# Mutating an antibody Fv against chitin oligosaccharide deacetylase

The target, chitin oligosaccharide deacetylase: MYICQDRLMRKYVNEMDVDDAMALRMIYYYPEWESGKAYTAENDCQVGYKVVRGGKLWKLRQEHTSQDDWAPGSTGTESLWEEICEQHDGTKYDAIPYNGNMALENGKYYTQDGVLYLCNRDTGNPVYHPLSALVGLYVEVVE

The starting Fv, with VH and VL each numbered sequentially: VH: EVQLVQSGAEVKKPGASVKVSCKASGFDVDDSDAHWVRQRPGQGLEWIGWILIDSGFTMFDPKFQGKARITVDASISTAYLELSRLRSDDTAVYYCSRKSLEYWGQGTLVTVSS VL: AVVMTQTPLSLPVTLGQPASISCKSSQSLEDGFGENALNWFQQRPGQSPKRLIYLASKRSSGVPDRFSGSGSGTDFTLKISRVEAEDLGVYYCWQRGSDSSTFGQGTKLEIK

Computed backbone of the complex, before any changes:
Amino acid sequence: MYICQDRLMRKYVNEMDVDDAMALRMIYYYPEWESGKAYTAENDCQVGYKVVRGGKLWKLRQEHTSQDDWAPGSTGTESLWEEICEQHDGTKYDAIPYNGNMALENGKYYTQDGVLYLCNRDTGNPVYHPLSALVGLYVEVVE
Amino acid sequence: EVQLVQSGAEVKKPGASVKVSCKASGFDVDDSDAHWVRQRPGQGLEWIGWILIDSGFTMFDPKFQGKARITVDASISTAYLELSRLRSDDTAVYYCSRKSLEYWGQGTLVTVSS
Amino acid sequence: AVVMTQTPLSLPVTLGQPASISCKSSQSLEDGFGENALNWFQQRPGQSPKRLIYLASKRSSGVPDRFSGSGSGTDFTLKISRVEAEDLGVYYCWQRGSDSSTFGQGTKLEIK
């Protein structure tokens, strides 16, 4: 029964030994972050326990009891929660997805809207424009 | 009812150490955080640092790194601030606070004079 | 480190009138979810501080609704819609930071 399988996955997903890439593919099964919940080993929430907040996946760094102002991603909660992000090495075959608000590094490849770009000059600071607007300045189209 | 009761006033000489206690009552056994804040005479509030009760993780303002130490004894619901190598400008009221600074102790006056 | 600057440092008021206190941070406090870890505290003469506001705009339990917080990024405001005698004292903003947390210098609310 699909509903039964889905419930079992949600019940046990945090007991599975999965890497970050697999955890991201399984994001639908991880519980939402809860204010007032004891994220402690005594409450079956050991370091590495994963929650969803804001459509992103977070893993527990320090055991604690949460509070309204400690949602993952809030400033000052970096010691409590680590965001699980896709990792990309910036090579041609493992290009970095660009969504704005990042510095571009010379020699690294980026993707946006299905187009591959090569950065040929460091931006130094985060940039926000579409990569198509940065062609001839910091990037060149690949293919 | 949540109460935080701190140890009594201390008088110390320069170079000494002091350990202030903060006993909590009315809290659940899974309480979250303890902070220490000082207020020097006629001045504002200064955040010293905090401890996560469940993990023992601590963090300090850089001014207090290496000078302050925060510990907890969960068996008696008590947090501690220890200050070392006291100077006269460490004379202040020291407050403990819990649960993201929602609850506050009554303060402990530490006087450092020769 | 993040510097918190309050204005004014002294605010003379008439009872029953509104009051407004500003807090500015040297860096944006806004996270990627639009939240700002900025709190407001009241300290009455001879008493311990009391938290009024957290996350810039949420009132702590038991805080009267004449107190409100607003702002985002670097500019924050505490408002008292009608000042009462029990509101006199010193008000502090406080930011929770990644490496440390800091208070503003305080604003003394006193009778004109």
């Amino acid at each position: 029964m699909y509903i039964c399988q889905d419930r079992l996955m949600r019940k046990y997903v945090n007991e599975m030994d999965v890497d970050d890439a697999m955890a991201l593919r399984m994001i639908y099964y991880y519980p939402e972050w809860e204010s007032g919940k004891a994220y402690t080993a005594e409450n079956d929430c050991q370091v590495g326990y994963k929650v969803v907040r804001g459509g992103k996946l977070w893993k527990l760094r320090q055991e604690h009891t949460s509070q309204d102002d400690w949602a993952p991603g809030s400033t000052g909660t970096e010691s409590l929660w680590e965001e699980i992000c896709e990792q990309h090495d910036g090579t041609k075959y493992d290009a970095i997805p660009y969504n704005g608000n990042m510095a571009l590094e010379n020699g690294k490849y980026y993707t946006q809207d299905g187009v591959l770009y090569l950065c040929n000059r460091d931006t130094g600071n985060p940039v926000y424009h579409p990569l198509s607007a940065l062609v001839g300045l910091y990037v060149e189209v690949v293919e | 009812e949540v109460q935080l009761v701190q140890s009594g006033a201390e008088v110390k000489k320069p170079g000494a150490s002091v350990k202030v206690s903060c006993k909590a009552s009315g809290f659940d056994v899974d309480d979250s955080d303890a902070h220490w804040v000082r207020q020097r005479p006629g001045q504002g509030l200064e955040w010293i640092g905090w401890i996560l009760i469940d993990s023992g993780f601590t963090m300090f303002d850089p001014k207090f790194q290496g000078k302050a130490r925060i510990t907890v004894d969960a068996s008696i619901s008590t947090a501690y601030l220890e200050l070392s190598r006291l100077r006269s400008d460490d004379t202040a009221v020291y407050y403990c606070s819990r649960k993201s600074l929602e609850y506050w102790g009554q303060g402990t006056l530490v006087t450092v004079s020769s | 480190a993040v510097v918190m600057t309050q204005t004014p440092l002294s605010l003379p008021v008439t009872l029953g009138q509104p009051a407004s206190i500003s807090c500015k941070s040297s860096q944006s406090l806004e996270d990627g979810f639009g939240e700002n870890a900025l709190n407001w505290f009241q300290q009455r003469p001879g008493q311990s501080p009391k938290r009024l506001i957290y996350l810039a705009s949420k009132r702590s339990s038991g805080v009267p609704d004449r107190f409100s917080g607003s702002g985002s990024g670097t500019d924050f405001t505490l408002k008292i819609s009608r000042v009462e005698a029990e509101d006199l004292g010193v008000y502090y903003c406080w930011q929770r930071g990644s490496d440390s947390s800091t208070f503003g210098q305080g604003t003394k609310l006193e009778i004109k």

Nothing here is measured: all structures and outcomes come from a structure prediction model.

## VH D to E at position 33; VL L to R at position 29

What do a longer acid in CDR-H1 and an arginine in CDR-L1 do? The calculation favors this mutant, which becomes the baseline. VH E33, like the aspartate, hydrogen-bonds to target Q67 and rests against W70. VL L29 only grazes target T75, whereas R29 bonds to it through its own backbone. That bond may help, but neither mutation is tested alone.

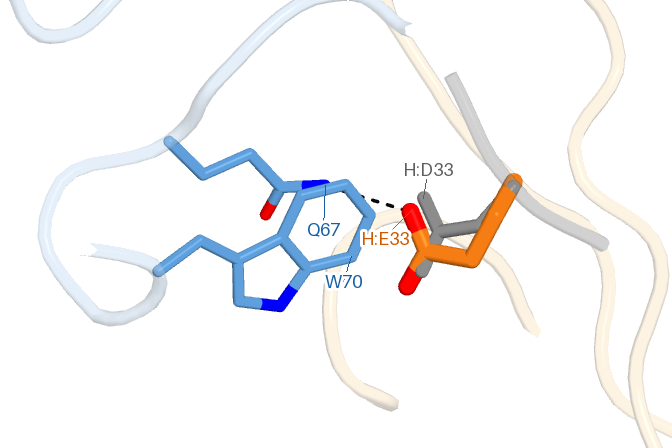
VH D to E at position 33 beside target Q67 and W70, with the old side chain gray, the new orange and the target blue. These views use one predicted model apiece and draw its polar contacts as dashes; the discussion ignores those that don't recur across predictions.

## VL R to I at position 96, S to V at position 98

How do two branched hydrophobic residues fare in CDR-L3? They are strongly disfavored, and the model cannot place the Fv reliably. In the baseline, VL R96 forms a salt bridge with target D69 and bonds to the D69 and T75 backbones, while VL S98 bonds to target E78. Hydrocarbon side chains can do none of this, which probably explains the loss.

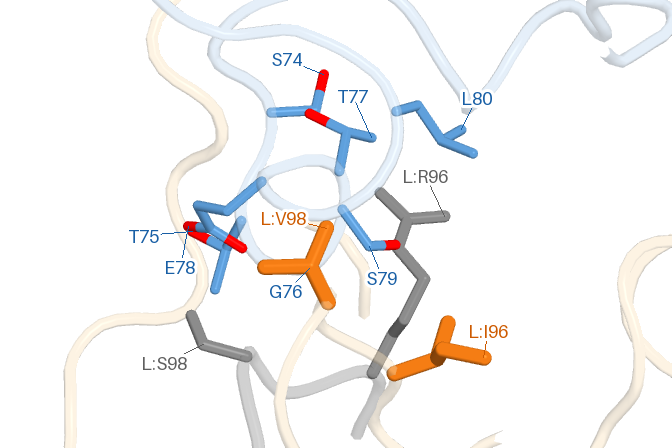
VL R to I at position 96 and S to V at position 98, overlaid on the baseline pose near target T75 and E78.

## VH F to N at position 57; VL R to L at position 29

What if a CDR-H2 ring becomes an amide while CDR-L1 regains its leucine? The calculation disfavors the pair heavily. VH F57 lies against target Q62 and S79; N57 hydrogen-bonds to Q62 but leaves S79. VL L29 gives up the bond to target T75, and VH E33 its bond to target Q67. Either mutation could be responsible.

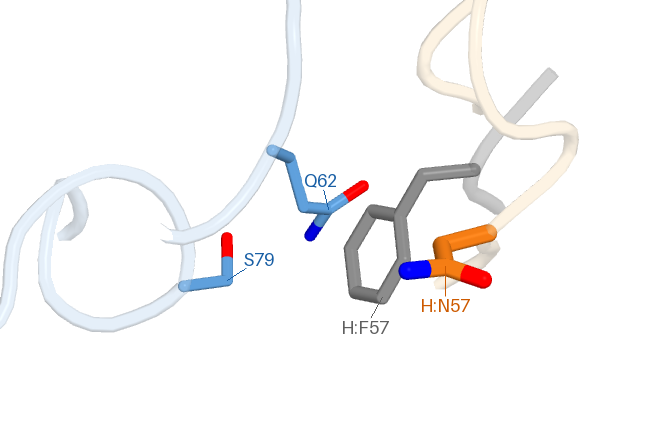
VH F to N at position 57, with target Q62 and S79.

## VH L to P at position 52; VL D to G at position 31

What follows from proline in CDR-H2 and glycine in CDR-L1? This mutant is sharply disfavored, with no dependable placement. It removes VH L52, which nestles among target Q62, H64, W70 and L80, and VL D31, which pairs with target R53. Proline might distort its loop, though the two effects cannot be separated here.

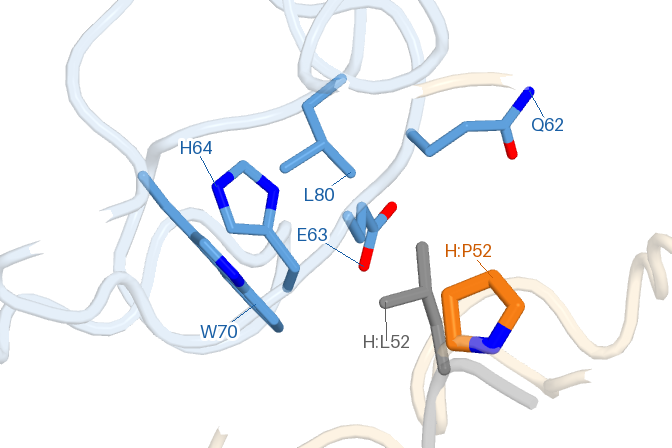
VH L to P at position 52, overlaid on the baseline pose near target Q62, H64, W70 and L80.

## VH D to G at position 30, D to Q at position 54; VL E to V at position 30, S to Y at position 98

How does the Fv respond to shedding three acids and gaining a tyrosine? The calculation disfavors it. Position 30 of each chain stays marginal, and VH Q54 preserves the aspartate's contacts with target T40, H64 and T65. VL Y98 touches target E78 without the serine's hydrogen bond, a plausible source of the decline.

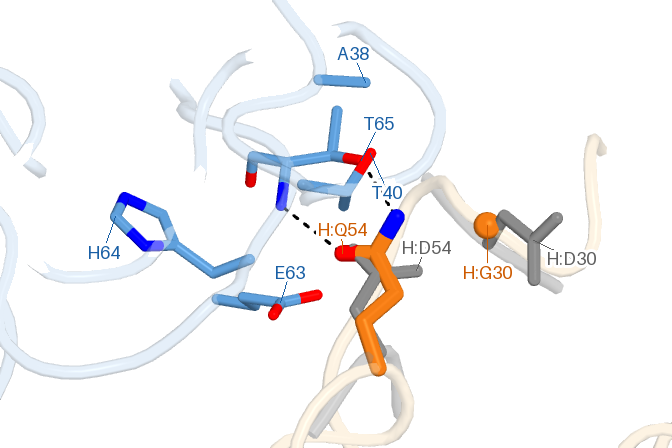
VH D to Q at position 54 and D to G at position 30, near target T40, H64 and T65.

## VH S to Y at position 32

Does a larger side chain suit this CDR-H1 site? Tyrosine is favored and joins the baseline. The serine hardly reaches target Q67, whereas VH Y32 settles against target T65. The added packing probably outweighs a lost hydrogen bond between VL E35 and target S74.

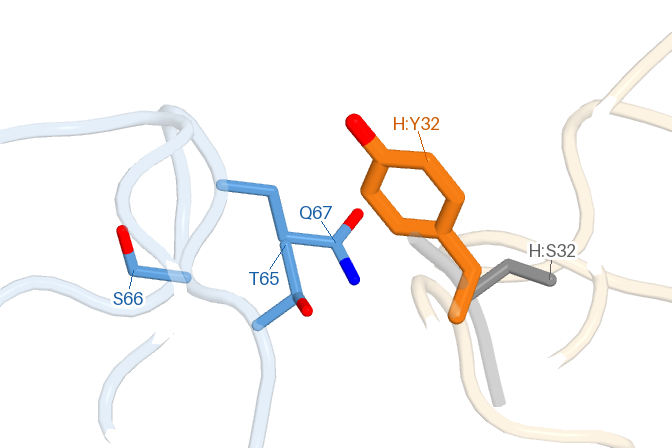
VH S to Y at position 32, with target T65, S66 and Q67.

## VH Y to F at position 32; VL E to M at position 35

What happens without that tyrosine's hydroxyl and one CDR-L1 charge? The result is strongly disfavored, and its pose is uncertain. VH F32 retains a ring that could meet target T65, but VL M35 cannot reproduce the glutamate's salt bridge to target R53. The charge is the likelier cause, although the hydroxyl may matter too.

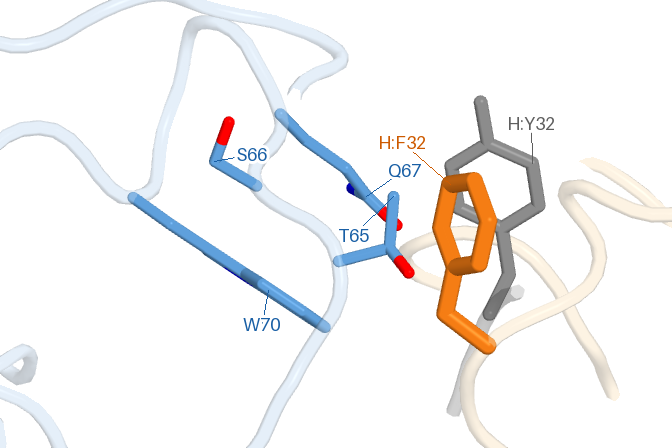
VH Y to F at position 32, near target T65, Q67 and W70.

## VH Y to L at position 32, S to R at position 100; VL E to H at position 30, F to Y at position 33

How do changes across CDR-H1, CDR-H3 and CDR-L1 combine? The calculation disfavors them greatly and finds no trustworthy arrangement. Small VH S100 bonds to target Q67, D69 and W70, so arginine may crowd that spot. The rings meeting target T65 (VH Y32) and R53, G54 and W58 (VL F33) also change, leaving the cause open.

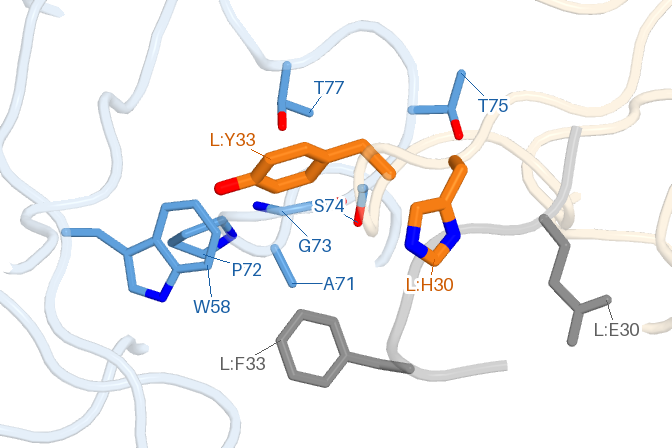
VL F to Y at position 33 and E to H at position 30, overlaid on the baseline pose near target W58, G73 and T75.

## VL D to T at position 31

How does threonine compare with aspartate in CDR-L1? It is disfavored. VL T31 leans on target G73 and S74 but lacks the salt bridge to R53, and VH S100 loses its bond to target D69. The cost may lie in surrendering a polar contact without forming another at this position.

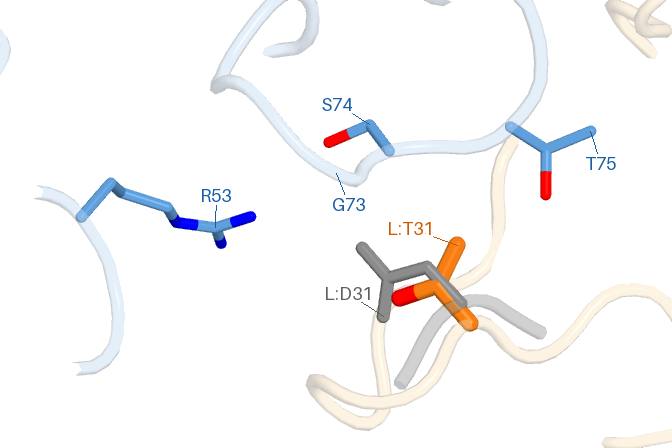
VL D to T at position 31, with target R53, G73 and S74.

## VH D to S at position 31; VL D to E at position 31, R to Y at position 96, S to Y at position 98

What do two CDR-L3 tyrosines bring, alongside changes at both positions 31? The mutant is heavily disfavored and adopts a different pose. VL Y96 now meets target C4 and L8, and VL Y98 meets target Y12 and M16. Losing the CDR-L3 bonds to target D69, T75 and E78 plausibly helps dislodge the Fv.

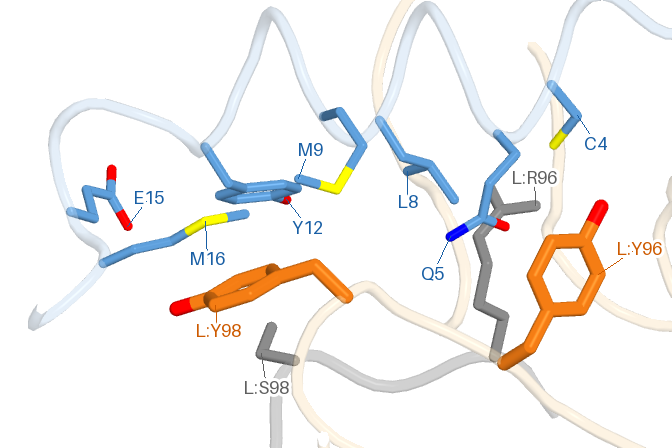
VL R to Y at position 96 and S to Y at position 98 near target C4, L8, Y12 and M16, with the baseline overlaid on the mutant's pose.

## VH D to G at position 31; VL D to G at position 31, Y to H at position 54, L to M at position 55

What about glycine at both positions 31, with changes in and beside CDR-L2? The calculation favors this set, and all four enter the baseline. VL G31 loses the salt bridge to target R53, but the backbones of VL E30 and G31 now bond to target T75, and that of VL G32 to target G73. Glycine's flexibility may let the loop fit closer.

Framework residue VL H54 bonds to target D69, which the tyrosine only brushes, and VL M55 keeps the leucine's packing there. In exchange, VH G31 loses its bond to target T65, VH S100 its bonds to target D69 and W70, and VL R96 its salt bridge. No single mutation can claim the gain.

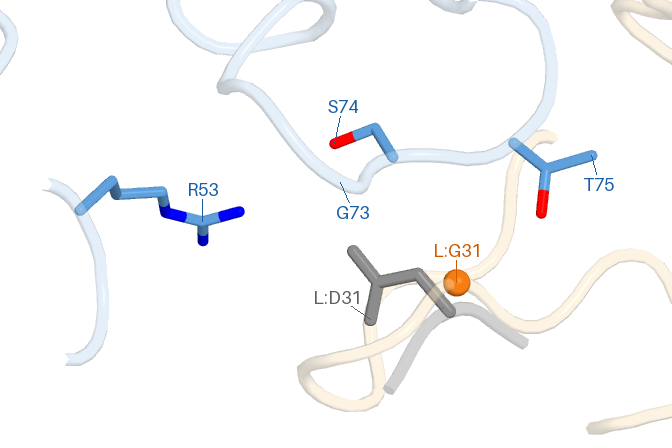
VL D to G at position 31, with target R53, G73 and T75.

## VL R to N at position 29, E to Y at position 30, G to M at position 32, E to L at position 35

Where does a broad rewrite of CDR-L1 lead? It is strongly disfavored, leaving the pose unresolved. Baseline VL R29, E30 and G32 hold target T75 and G73 through backbone bonds, which new side chains might disturb. Leucine also cannot replace the salt bridge from VL E35 to target R53.

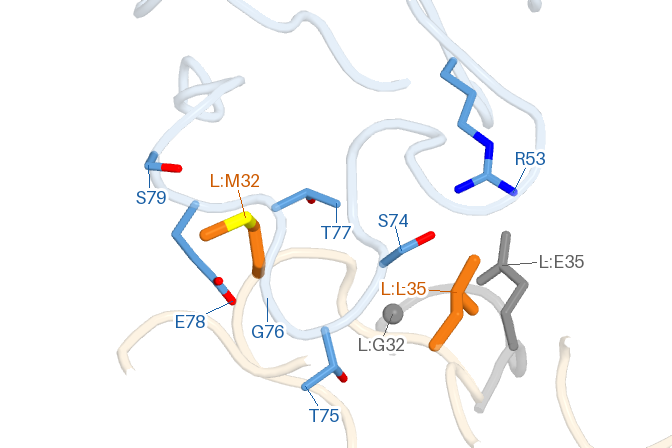
VL E to L at position 35 and G to M at position 32, overlaid on the baseline pose near target R53 and T75.

## VH L to G at position 52

How much does this CDR-H2 side chain matter? The calculation is about indifferent, and the baseline keeps leucine. Glycine abandons target Q62, H64, W70 and L80, and VH D54 loses its bonds to target T65. New packing, including VH K99 against target Q67 and VH S100 against target D69, may compensate.

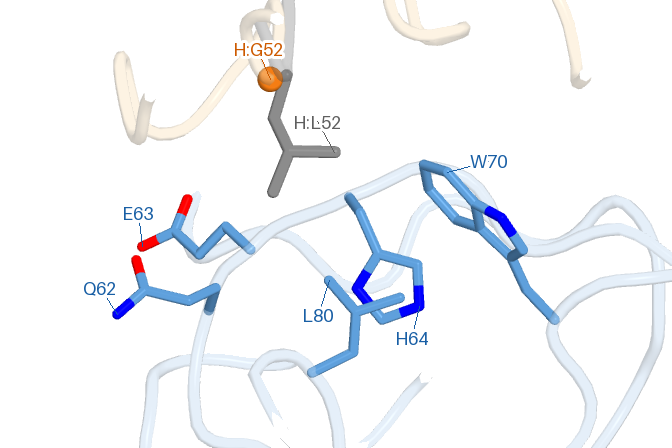
VH L to G at position 52, with target Q62, H64, W70 and L80.

## VH E to D at position 33; VL R to L at position 29, G to D at position 31, A to G at position 37

What if three starting residues return and a CDR-L1 alanine becomes glycine? This is disfavored by a wide margin. VH D33 and VL L29 preserve their positions' contacts, and VL D31 regains target R53. However, the backbone bonds from VL E30 and G32 vanish, as does the packing of VL A37 against target T75. The loop's close fit seems worth more than the recovered salt bridge.

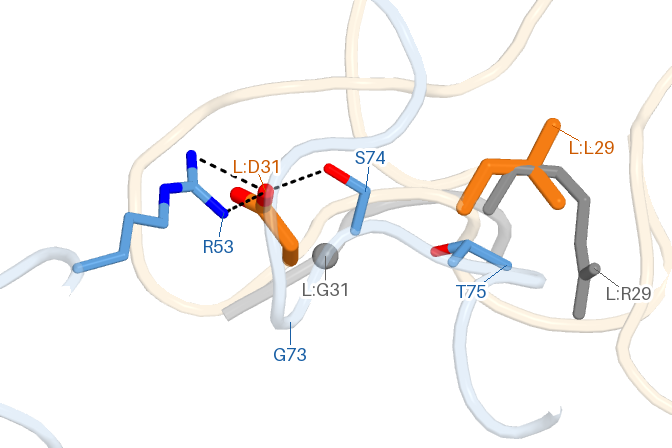
VL G to D at position 31 and R to L at position 29, near target R53, S74 and T75.

## VH F to L at position 57; VL S to F at position 28, E to R at position 30, G to L at position 32

How does a bulkier CDR-L1 fare with a smaller CDR-H2 residue? The calculation disfavors the combination. VL L32 keeps its backbone bond and adds contact with target K56 and W58, while VL F28 remains peripheral. Yet VL positions 29 and 30 stop bonding to target T75, and VH L57 misses target S79. These losses probably dominate.

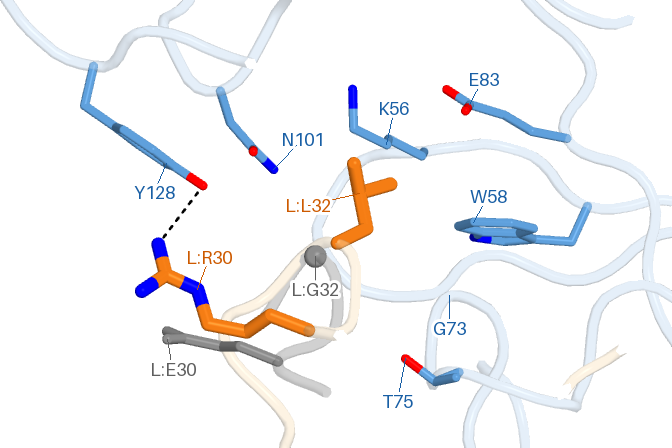
VL G to L at position 32 and E to R at position 30, near target K56, W58, G73 and T75.

## The resulting Fv and what the target wants

The best design, strongly favored over the start, carries VH G31, Y32 and E33 with VL R29, G31, H54 and M55: VH: EVQLVQSGAEVKKPGASVKVSCKASGFDVDGYEAHWVRQRPGQGLEWIGWILIDSGFTMFDPKFQGKARITVDASISTAYLELSRLRSDDTAVYYCSRKSLEYWGQGTLVTVSS VL: AVVMTQTPLSLPVTLGQPASISCKSSQSREGGFGENALNWFQQRPGQSPKRLIHMASKRSSGVPDRFSGSGSGTDFTLKISRVEAEDLGVYYCWQRGSDSSTFGQGTKLEIK

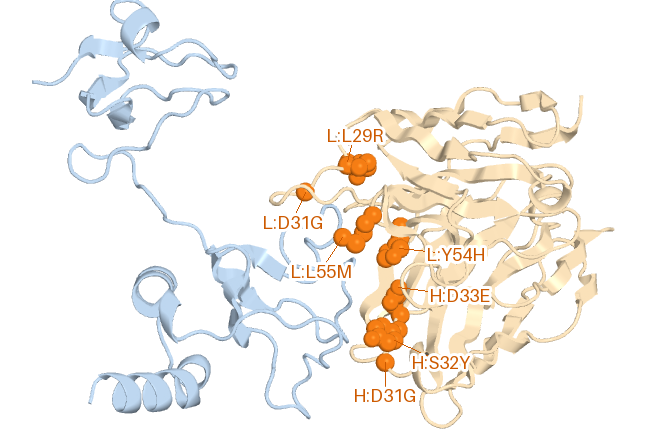
The whole final complex, with the target pale blue, the Fv pale orange and mutated side chains as orange spheres.

In this confidently modelled interface, the predictions favor aromatic packing from VH: Y32 on target T65, W50 on target W70 and F57 on target Q62 and S79. Only the benefit of Y32 is isolated. Polar VH E33 and small S100 serve target Q67, and VH D54 bonds to target T65. VH position 52 tolerates glycine, while proline is suspect.

In VL, they favor a CDR-L1 whose backbone follows target G73 and T75, with glycine at position 31, an aromatic at 33 and an acid at 35 for target R53. VL H54 and M55 flank target D69, while VL R96 and S98 supply hydrogen bonds to the target backbone and target E78, respectively. Avoid hydrophobic or aromatic replacements at VL positions 35, 96 and 98: every mutant carrying one is disfavored, though always alongside other mutations.